# Side-chain swaps in a nanobody against a Lysinibacillus Hsp90 activator homologue

The target is the Activator of Hsp90 ATPase homologue 1/2-like C-terminal domain-containing protein from Lysinibacillus.

Target sequence: MEYKENKSSISIDVSLEKVWHAITDAELLTKWYAPGSTWEIPRLEAGEQIIFTLMPNSHNQLTEKLPMTLTIENVSIHQQFSFYLDIPETLIAISLADDMGKTTVTFNTSGYEASLANLKALLEGNEIPFV

Starting nanobody, numbered sequentially rather than by an antibody scheme: DVQLQESGGGLVQAGGSLRLSCAASGSTSGIQIMGWWRQAPGKEREFVARITKNGGVTLADSVKGRFTISIDSAENTLALQMNRLKPEDTAVYYCFAWTSLFYWGQGTQVTVSS

Computed backbone of the complex, before any changes:
């Protein structure tokens, strides 16, 4: 259960299918979620593990890369992709909804406004604003 | 950005106690989770404990009943009270904080001698 009810949401002028690809593809995730920190998704199935590698950057105090294991909770095609962080009982869920040909993308917690702006820019062909 | 500074580590005999502290500074209003990880030489890092901003606590099974985690939200200071310490608790203990980004301290050494 989330300890906050706030959400992060954005409307993107592309189809559900394109957004779904961008939120489940390791190369695209690496571009928008936390740019430069890499994703490895060997199998996109519930219960499988993702390796997310947090890289040293200007926003953190890391001196070397930090691989973290995320565990996939749900893969509902074109509807929701969710995973547990490498912190117990901490679920991140990304939900998609069609809105007259646009896609509304919602994270189940606050704080993802910059990542969502990056996703929107990437998919709409603009320069990613928050690296 | 958030900066984390651990303190309180040291050498203690088995059965003893230590209290670790972690001070958070910078852009702290977005912190949703704080906690502790540890890493012993030659081993993978291990989750120890975390606390949410609403007071929800999770402890690793290996420390339940011996360790207590708490936070003073007014001072953004995280504490880990470690009782009945064992040689197996010997490690560098790292404070972490999560917003939508992970923040990680420099670590403090805890050594438990037999």
């Amino acid at each position: 259960m989330e300890y906050k009810e706030n959400k992060s949401s954005i409307s993107i002028d592309v189809s559900l299918e394109k957004v779904w690809h961008a939120i489940t593809d390791a190369e695209l995730l690496t571009k928008w979620y936390a740019p430069g920190s890499t994703w490895e998704i060997p199998r996109l199935e519930a219960g499988e593990q993702i390796i997310f590698t947090l890289m040293p950057n200007s926003h953190n105090q890391l001196t070397e890369k930090l691989p973290m294991t995320l565990t996939i909770e749900n893969v509902s095609i074109h509807q929701q992709f969710s995973f547990y962080l490498d912190i117990p009982e901490t679920l991140i869920a990304i939900s998609l909804a069609d809105d007259m040909g646009k896609t509304t993308v919602t994270f189940n917690t606050s704080g993802y406004e910059a990542s969502l702006a990056n996703l929107k820019a990437l998919l709409e062909g603009n320069e990613i604003p928050f690296v | 950005d958030v900066q984390l500074q651990e303190s309180g580590g040291g050498l203690v005999q088995a059965g003893g106690s230590l209290r670790l502290s972690c001070a958070a500074s910078g852009s702290t209003s977005g912190i949703q989770i704080m906690g502790w990880w540890r890493q012993a030489p030659g081993k993978e890092r291990e989750f120890v404990a975390r606390i949410t901003k609403n007071g929800g606590v999770t402890l690793a099974d290996s420390v339940k009943g011996r360790f207590t985690i708490s936070i003073d939200s007014a001072e953004n200071t995280l504490a880990l009270q470690m009782n009945r310490l064992k040689p197996e608790d010997t490690a560098v203990y790292y404070c972490f904080a999560w917003t939508s980004l992970f923040y990680w301290g420099q670590g403090t050494q805890v050594t438990v001698s037999s």

Every structure and every effect on binding described here comes from computation, not experiment.

## Design 1: T52V and F102P

What T52V in CDR2 and F102P in CDR3 produce is weaker predicted binding than the starting nanobody, which remains the current lead. Neither residue at position 52 makes a steady contact. F102, however, lies against the target's M68, L85 and I87, whereas proline reaches only M68 and L54. New contacts appear elsewhere, but binder W98 also loses target I92. Poorer coverage of this hydrophobic patch is the likely cost.

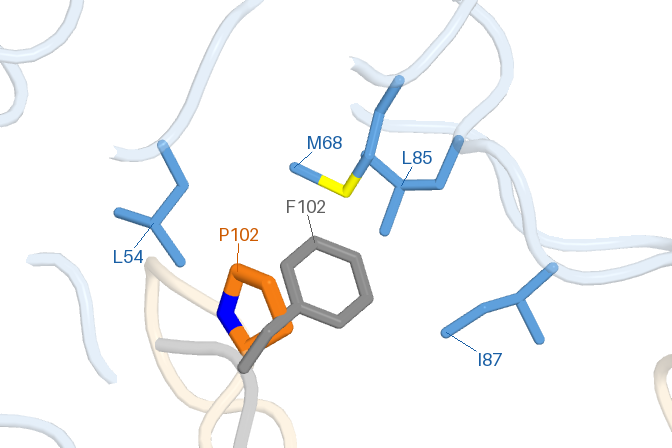
F102P beside target L54, M68, L85 and I87, with the old side chain gray, the new one orange and the target residues blue. Only one of the repeated predictions is pictured each time, with dashes for its possible hydrogen bonds; some don't hold up in repeat predictions, and the text doesn't count them.

## Design 2: Q32K and K53R

Q32K in CDR1 and K53R in CDR2, compared with the current lead, produce tighter predicted binding. Q32 hydrogen-bonds to target T109; the longer lysine rests against that threonine and bonds to the backbone of S110 next door. Binder W98 also picks up target T90. Position 53 has no steady contact before or after, so lysine is the more obvious contributor, though the swaps are not tested apart. Both are carried forward.

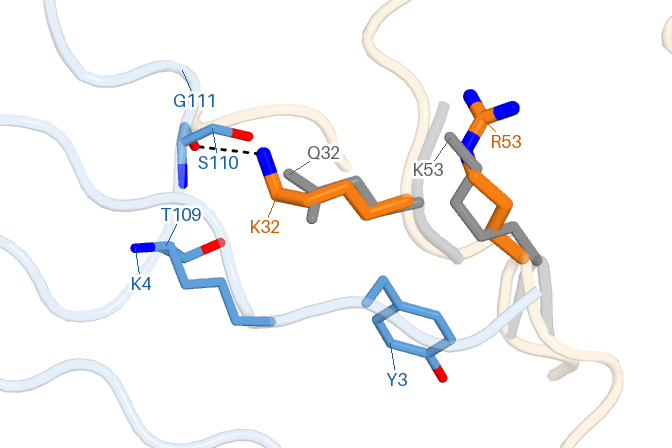
Q32K and K53R, with target Y3, K4, T109, S110 and G111.

## Design 3: R50K and T58E

One would expect the variant with R50K and T58E, both in CDR2, to bind about as tightly as the current lead. R50 leans on target I87 and forms a salt bridge with E89, while lysine instead hydrogen-bonds to T90 and the P88 backbone. T58 touches target P88 and bonds to E89, and glutamate replaces this with a negative charge close to E89. The new bonds may offset the poorer electrostatics. Neither swap is kept.

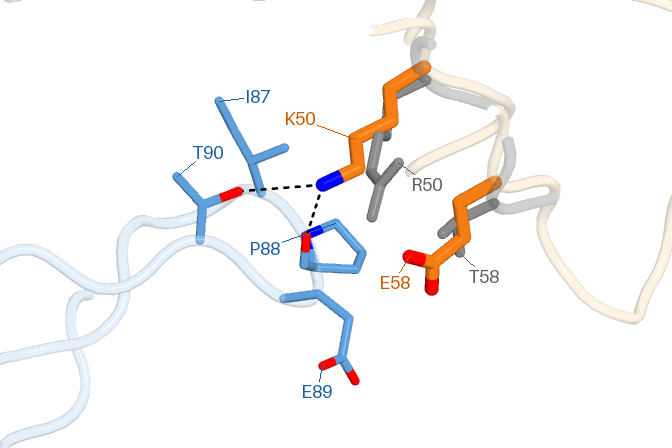
R50K and T58E beside target I87, P88, E89 and T90.

## Design 4: G56S and S100G

With G56S in CDR2 and S100G in CDR3, the nanobody is predicted to be about as effective a binder as the current lead. Position 56 has no lasting contact either way. S100 sits against target G111 and Y112 and hydrogen-bonds to the G111 backbone, while glycine only grazes them. That suggests the serine's bond is dispensable. The current lead stays.

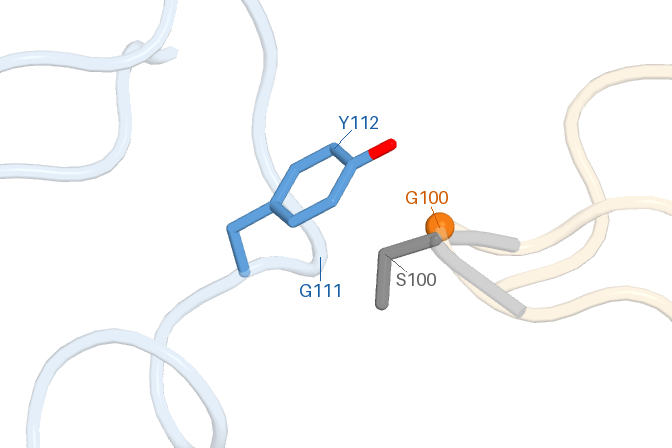
S100G beside target G111 and Y112.

## Design 5: K32R and S100G

What K32R and S100G produce together is weaker computed binding. Arginine hydrogen-bonds to target T109 and S110 and keeps the lysine's backbone bond, yet binder I33 loses target I87, and W98 exchanges target T90 for T109. Since S100G is tolerated alongside G56S, suspicion falls on arginine or the combination. Extra hydrogen bonds may not pay for disturbed packing nearby.

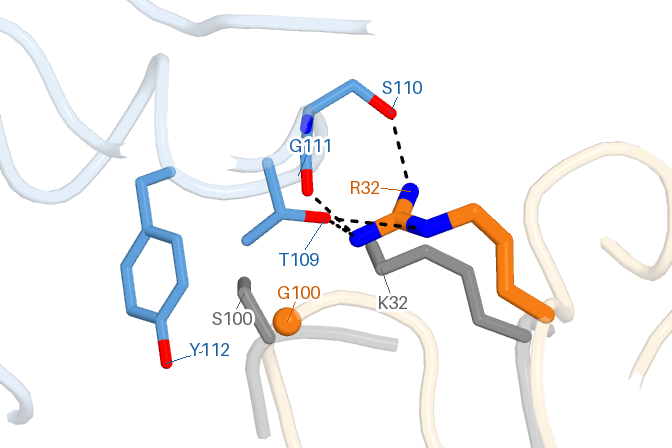
K32R and S100G with target T109, S110, G111 and Y112.

## Design 6: S100R and Y103F

S100R and Y103F in CDR3 give looser predicted binding than the current lead. Arginine stays against target G111 and Y112 but bonds to S115 instead of the G111 backbone, and binder F102 loses target L85. Either ring at position 103 only brushes target H59. The large residue at 100 may be shifting the loop on the hydrophobic patch.

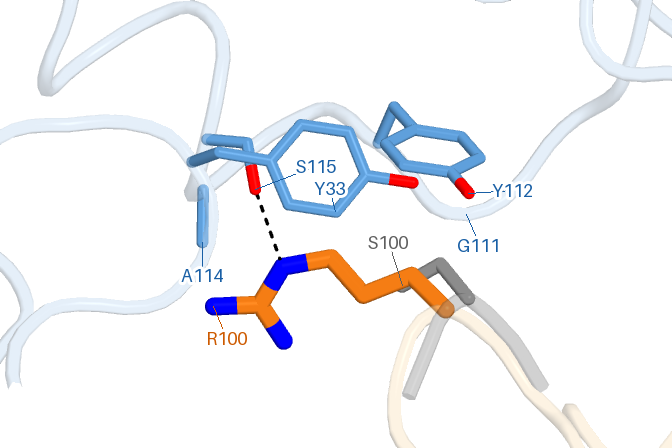
S100R among target Y33, G111, Y112, A114 and S115.

## Design 7: S100F and F102W

One would expect the S100F and F102W variant to bind far more weakly than the current lead. F100 keeps the serine's neighbours without its hydrogen bond. W102 retains target M68, L85 and I87 and adds L54, while binder W98 loses target T90. The contacts do not explain so large a drop, although two bulkier residues this close together could strain CDR3.

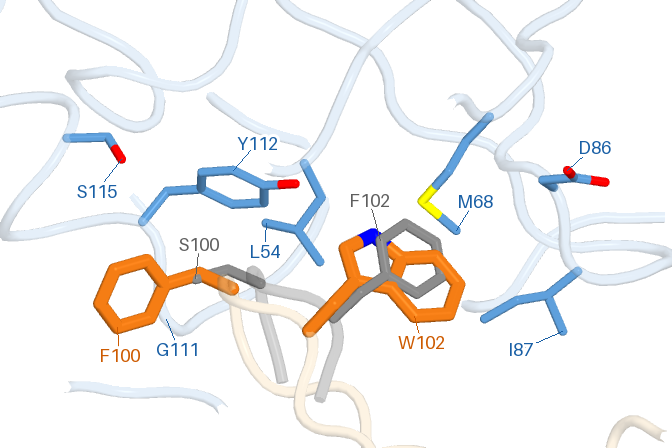
S100F and F102W with target residues including L54, M68, I87, G111 and Y112.

## Design 8: R50K and S100Q

As a variant of the current lead, R50K with S100Q is predicted to be a weaker binder. Lysine again gives up the salt bridge to target E89 for bonds to T90 and the P88 backbone. Glutamine bonds to target S115 instead of G111, and binder T58 and W98 lose target P88 and T90, respectively. R50K is tolerated alongside T58E, so glutamine or this particular pairing seems the likelier problem.

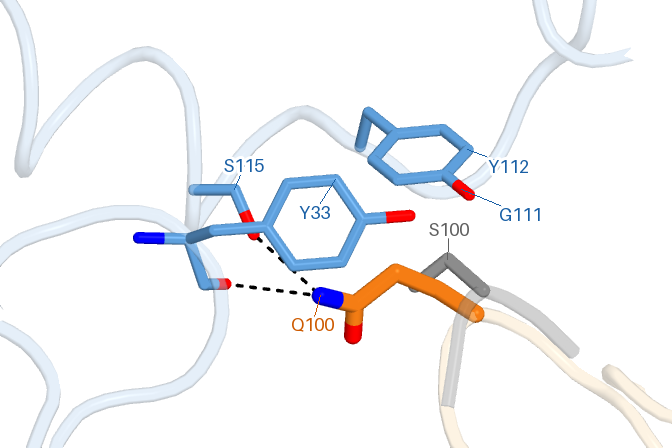
S100Q near target Y33, G111, Y112 and S115.

## Design 9: W98H and Y103F

What W98H and Y103F in CDR3 produce is far weaker predicted binding. In the current lead, W98 spreads across the target's L85, I87, T90, I92 and Y112, while Y103 hardly meets target H59. The variant cannot be placed reliably, so its contacts are unknown. A smaller, more polar histidine would plausibly cover that largely nonpolar surface poorly.

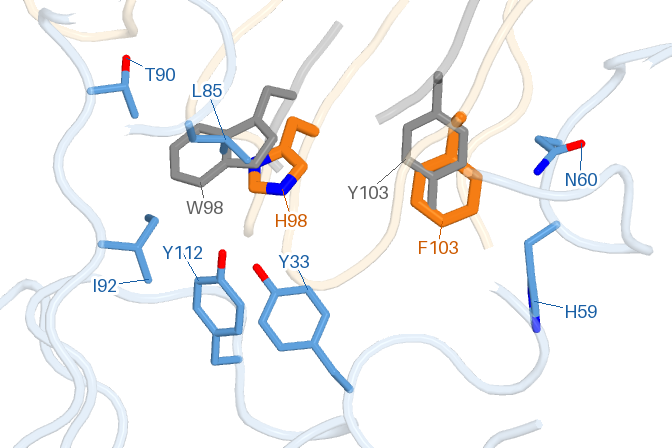
W98H and Y103F with target residues including H59, L85, T90, I92 and Y112.

## Design 10: S100R and F102M

S100R and F102M, set against the current lead, produce much looser modelled binding. R100 bonds to target S115 and, through its own backbone, to Y112, but leaves G111. M102 holds target M68 and I87 and misses L85. This fares worse than S100R with Y103F, suggesting that flexible methionine is a poor substitute for the flat phenyl ring.

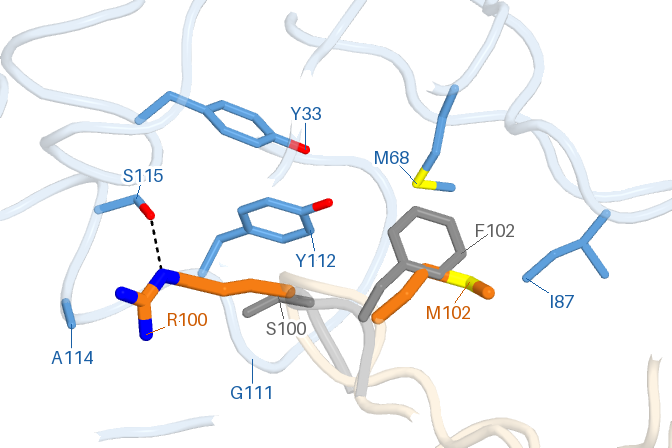
S100R and F102M with target residues including M68, I87, G111, Y112 and S115.

## Design 11: R50Y and T99I

One would expect R50Y in CDR2 with T99I in CDR3 to bind much more weakly than the current lead. No dependable arrangement of the complex emerges. Tyrosine removes the positive charge facing target E89, which lysine preserves, and isoleucine adds nonpolar bulk where T99 only skims target S110. Either could be responsible.

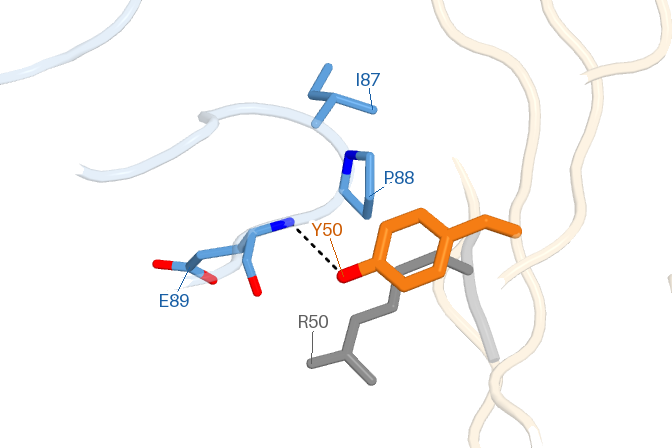
R50Y with target I87, P88 and E89.

## Design 12: F96D and Y103K

With F96D and Y103K in CDR3, the nanobody is predicted to be a far weaker binder than the current lead. Its position on the target is uncertain. F96 normally rests on target I87, and burying an aspartate there would probably be costly. Y103 has little contact to lose, but the lysine cannot be cleared of blame.

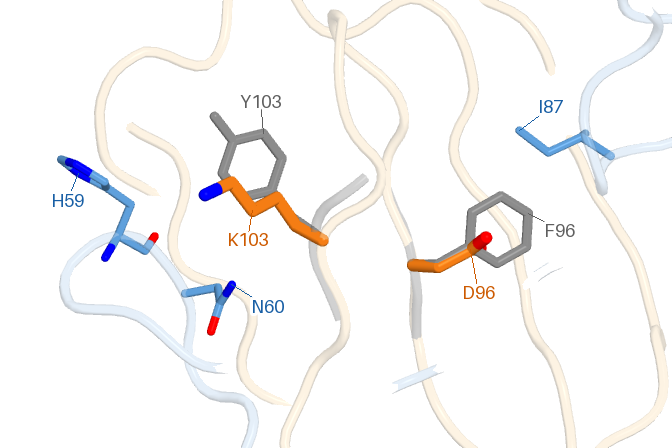
F96D and Y103K, laid onto the earlier design's pose, with target H59, N60 and I87.

## Design 13: F96I and S100N

What F96I and S100N produce is much weaker computed binding, with no trustworthy model of the complex. The swaps alter both the ring against target I87 and the serine against target G111 and Y112. Isoleucine is still hydrophobic, so shape may matter at 96, but asparagine could also contribute.

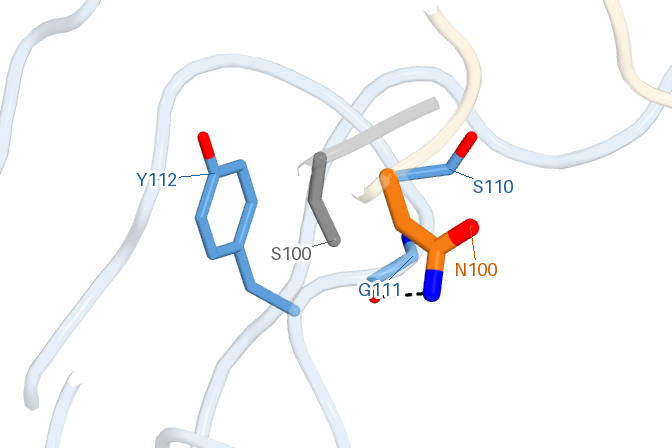
S100N with target S110, G111 and Y112.

## Design 14: T58V and F102H

T58V and F102H yield far looser predicted binding than the current lead. Valine touches target E89 but cannot make the threonine's hydrogen bond. Histidine leaves target M68, L85 and I87 for F52 and L54. Binder I33 also loses target I87, and R50 loses its salt bridge. Changes this widespread suggest that the whole nanobody shifts, perhaps because a polar ring suits the hydrophobic patch poorly.

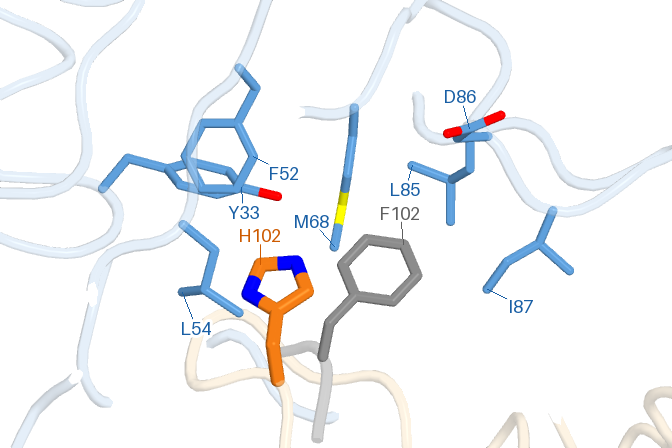
F102H with target residues including F52, L54, M68, L85 and I87.

## Design 15: F96W and S100R

One would expect the F96W and S100R variant to bind far more weakly than the current lead. Its placement is too uncertain to read contacts from. S100R does less harm when paired with Y103F, so tryptophan probably adds to the damage, perhaps by overfilling the space F96 occupies beside target I87.

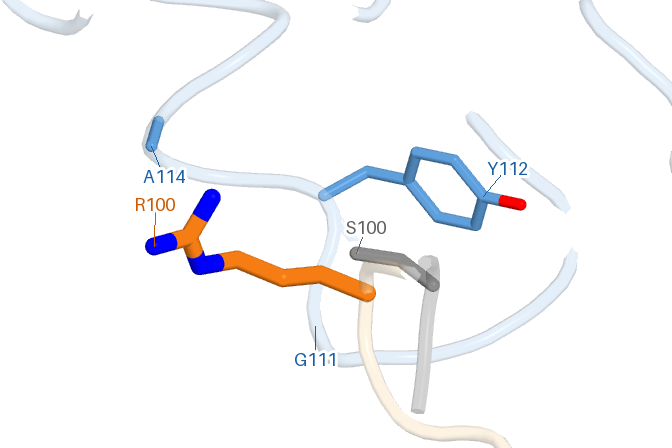
S100R with target G111, Y112 and A114.

## Design 16: K32N and S100T

As a variant of the current lead, K32N with S100T is computed to be a much weaker binder. Asparagine keeps the bond to the target's S110 backbone and hydrogen-bonds to T109 instead of lying against it. Threonine stays on target G111 and Y112 without the serine's bond, and binder W98 loses target T90. These modest changes do not account for the size of the loss.

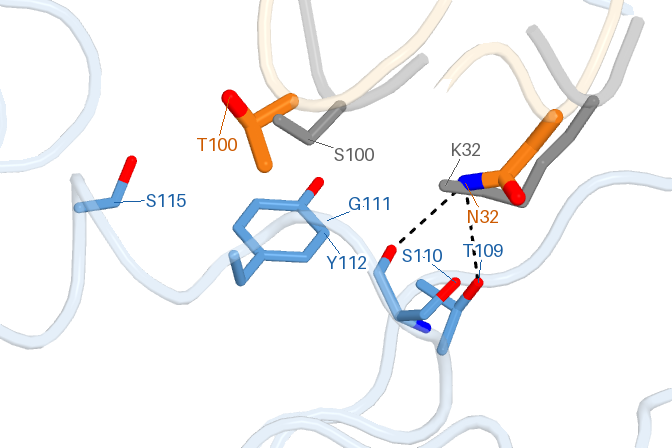
K32N and S100T with target T109, S110, G111, Y112 and S115.

## Design 17: W98L and S100T

What W98L and S100T produce is far weaker predicted binding, and the complex cannot be modelled with confidence. Leucine is nonpolar but seems too small to span the target from L85 to Y112 as tryptophan does. S100T also features in the previous large loss, however, so leucine cannot take all the blame on this evidence.

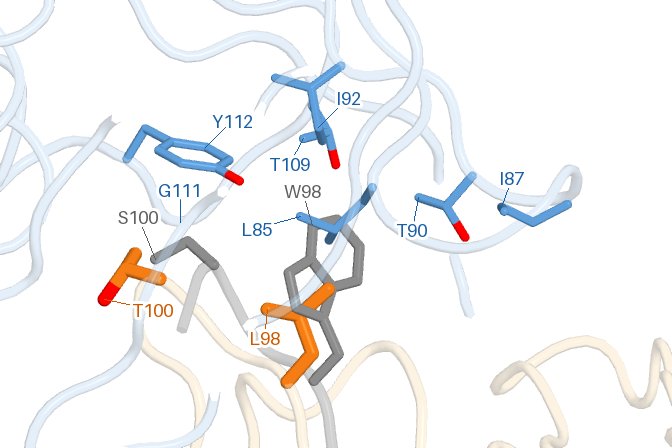
W98L and S100T with target residues including L85, I87, T90, I92, G111 and Y112.

## Design 18: T58A and S100P

T58A in CDR2 and S100P in CDR3, compared with the current lead, produce tighter predicted binding. Alanine stays against target P88 and gives up the hydrogen bond to E89. Proline likewise stays against target G111 and Y112 without the serine's bond.

Around them, binder R50 gains a bond to the target's P88 backbone, F102 trades target L85 for L54, and K32 bonds to target S110 itself rather than its backbone. The backbone of binder L4 loses its bond to target Q61. Proline may hold CDR3 in a suitable shape, but its share cannot be separated from the alanine's. Both swaps are kept.

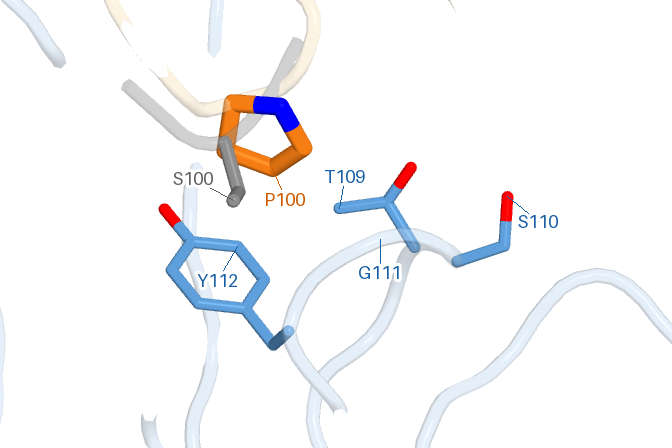
S100P beside target T109, S110, G111 and Y112.

## The nanobody with Q32K, K53R, T58A and S100P

Design 18 is the best overall. It is predicted to bind far better than the starting nanobody, and its interface is modelled with confidence.

Final sequence: DVQLQESGGGLVQAGGSLRLSCAASGSTSGIKIMGWWRQAPGKEREFVARITRNGGVALADSVKGRFTISIDSAENTLALQMNRLKPEDTAVYYCFAWTPLFYWGQGTQVTVSS

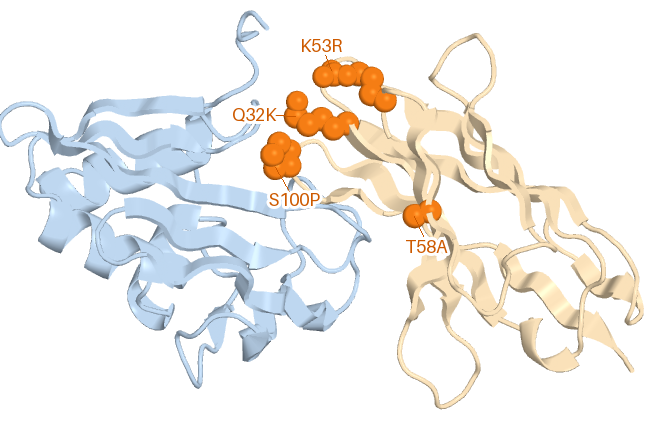
The whole final complex, with the target pale blue, the binder pale orange and the side chains that differ from the start as orange spheres.

## What this target wants from a binder

The predictions favor an aromatic core in CDR3: F96 on target I87, W98 across target L85, I87, T90 and I92, and F102 against target L54, M68 and I87. Every design that replaces one of these rings fares worse, whether the newcomer is smaller, larger or more polar, though each carries a second swap. Around that core, binder I33 meets target I87 and T90, and the framework's W37, R45, F47 and W104 between them cover target L62, L66, M68, D86 and P88.

At the edges, the predictions favor lysine at binder position 32 near target S110, a positive residue at 50 near target E89, and compact alanine at 58 together with proline at 100. R53 comes along without a demonstrated role. They disfavor designs with long, bulky or branched side chains at 100, and they give no reason to pursue extra hydrogen bonds at the expense of the core's packing.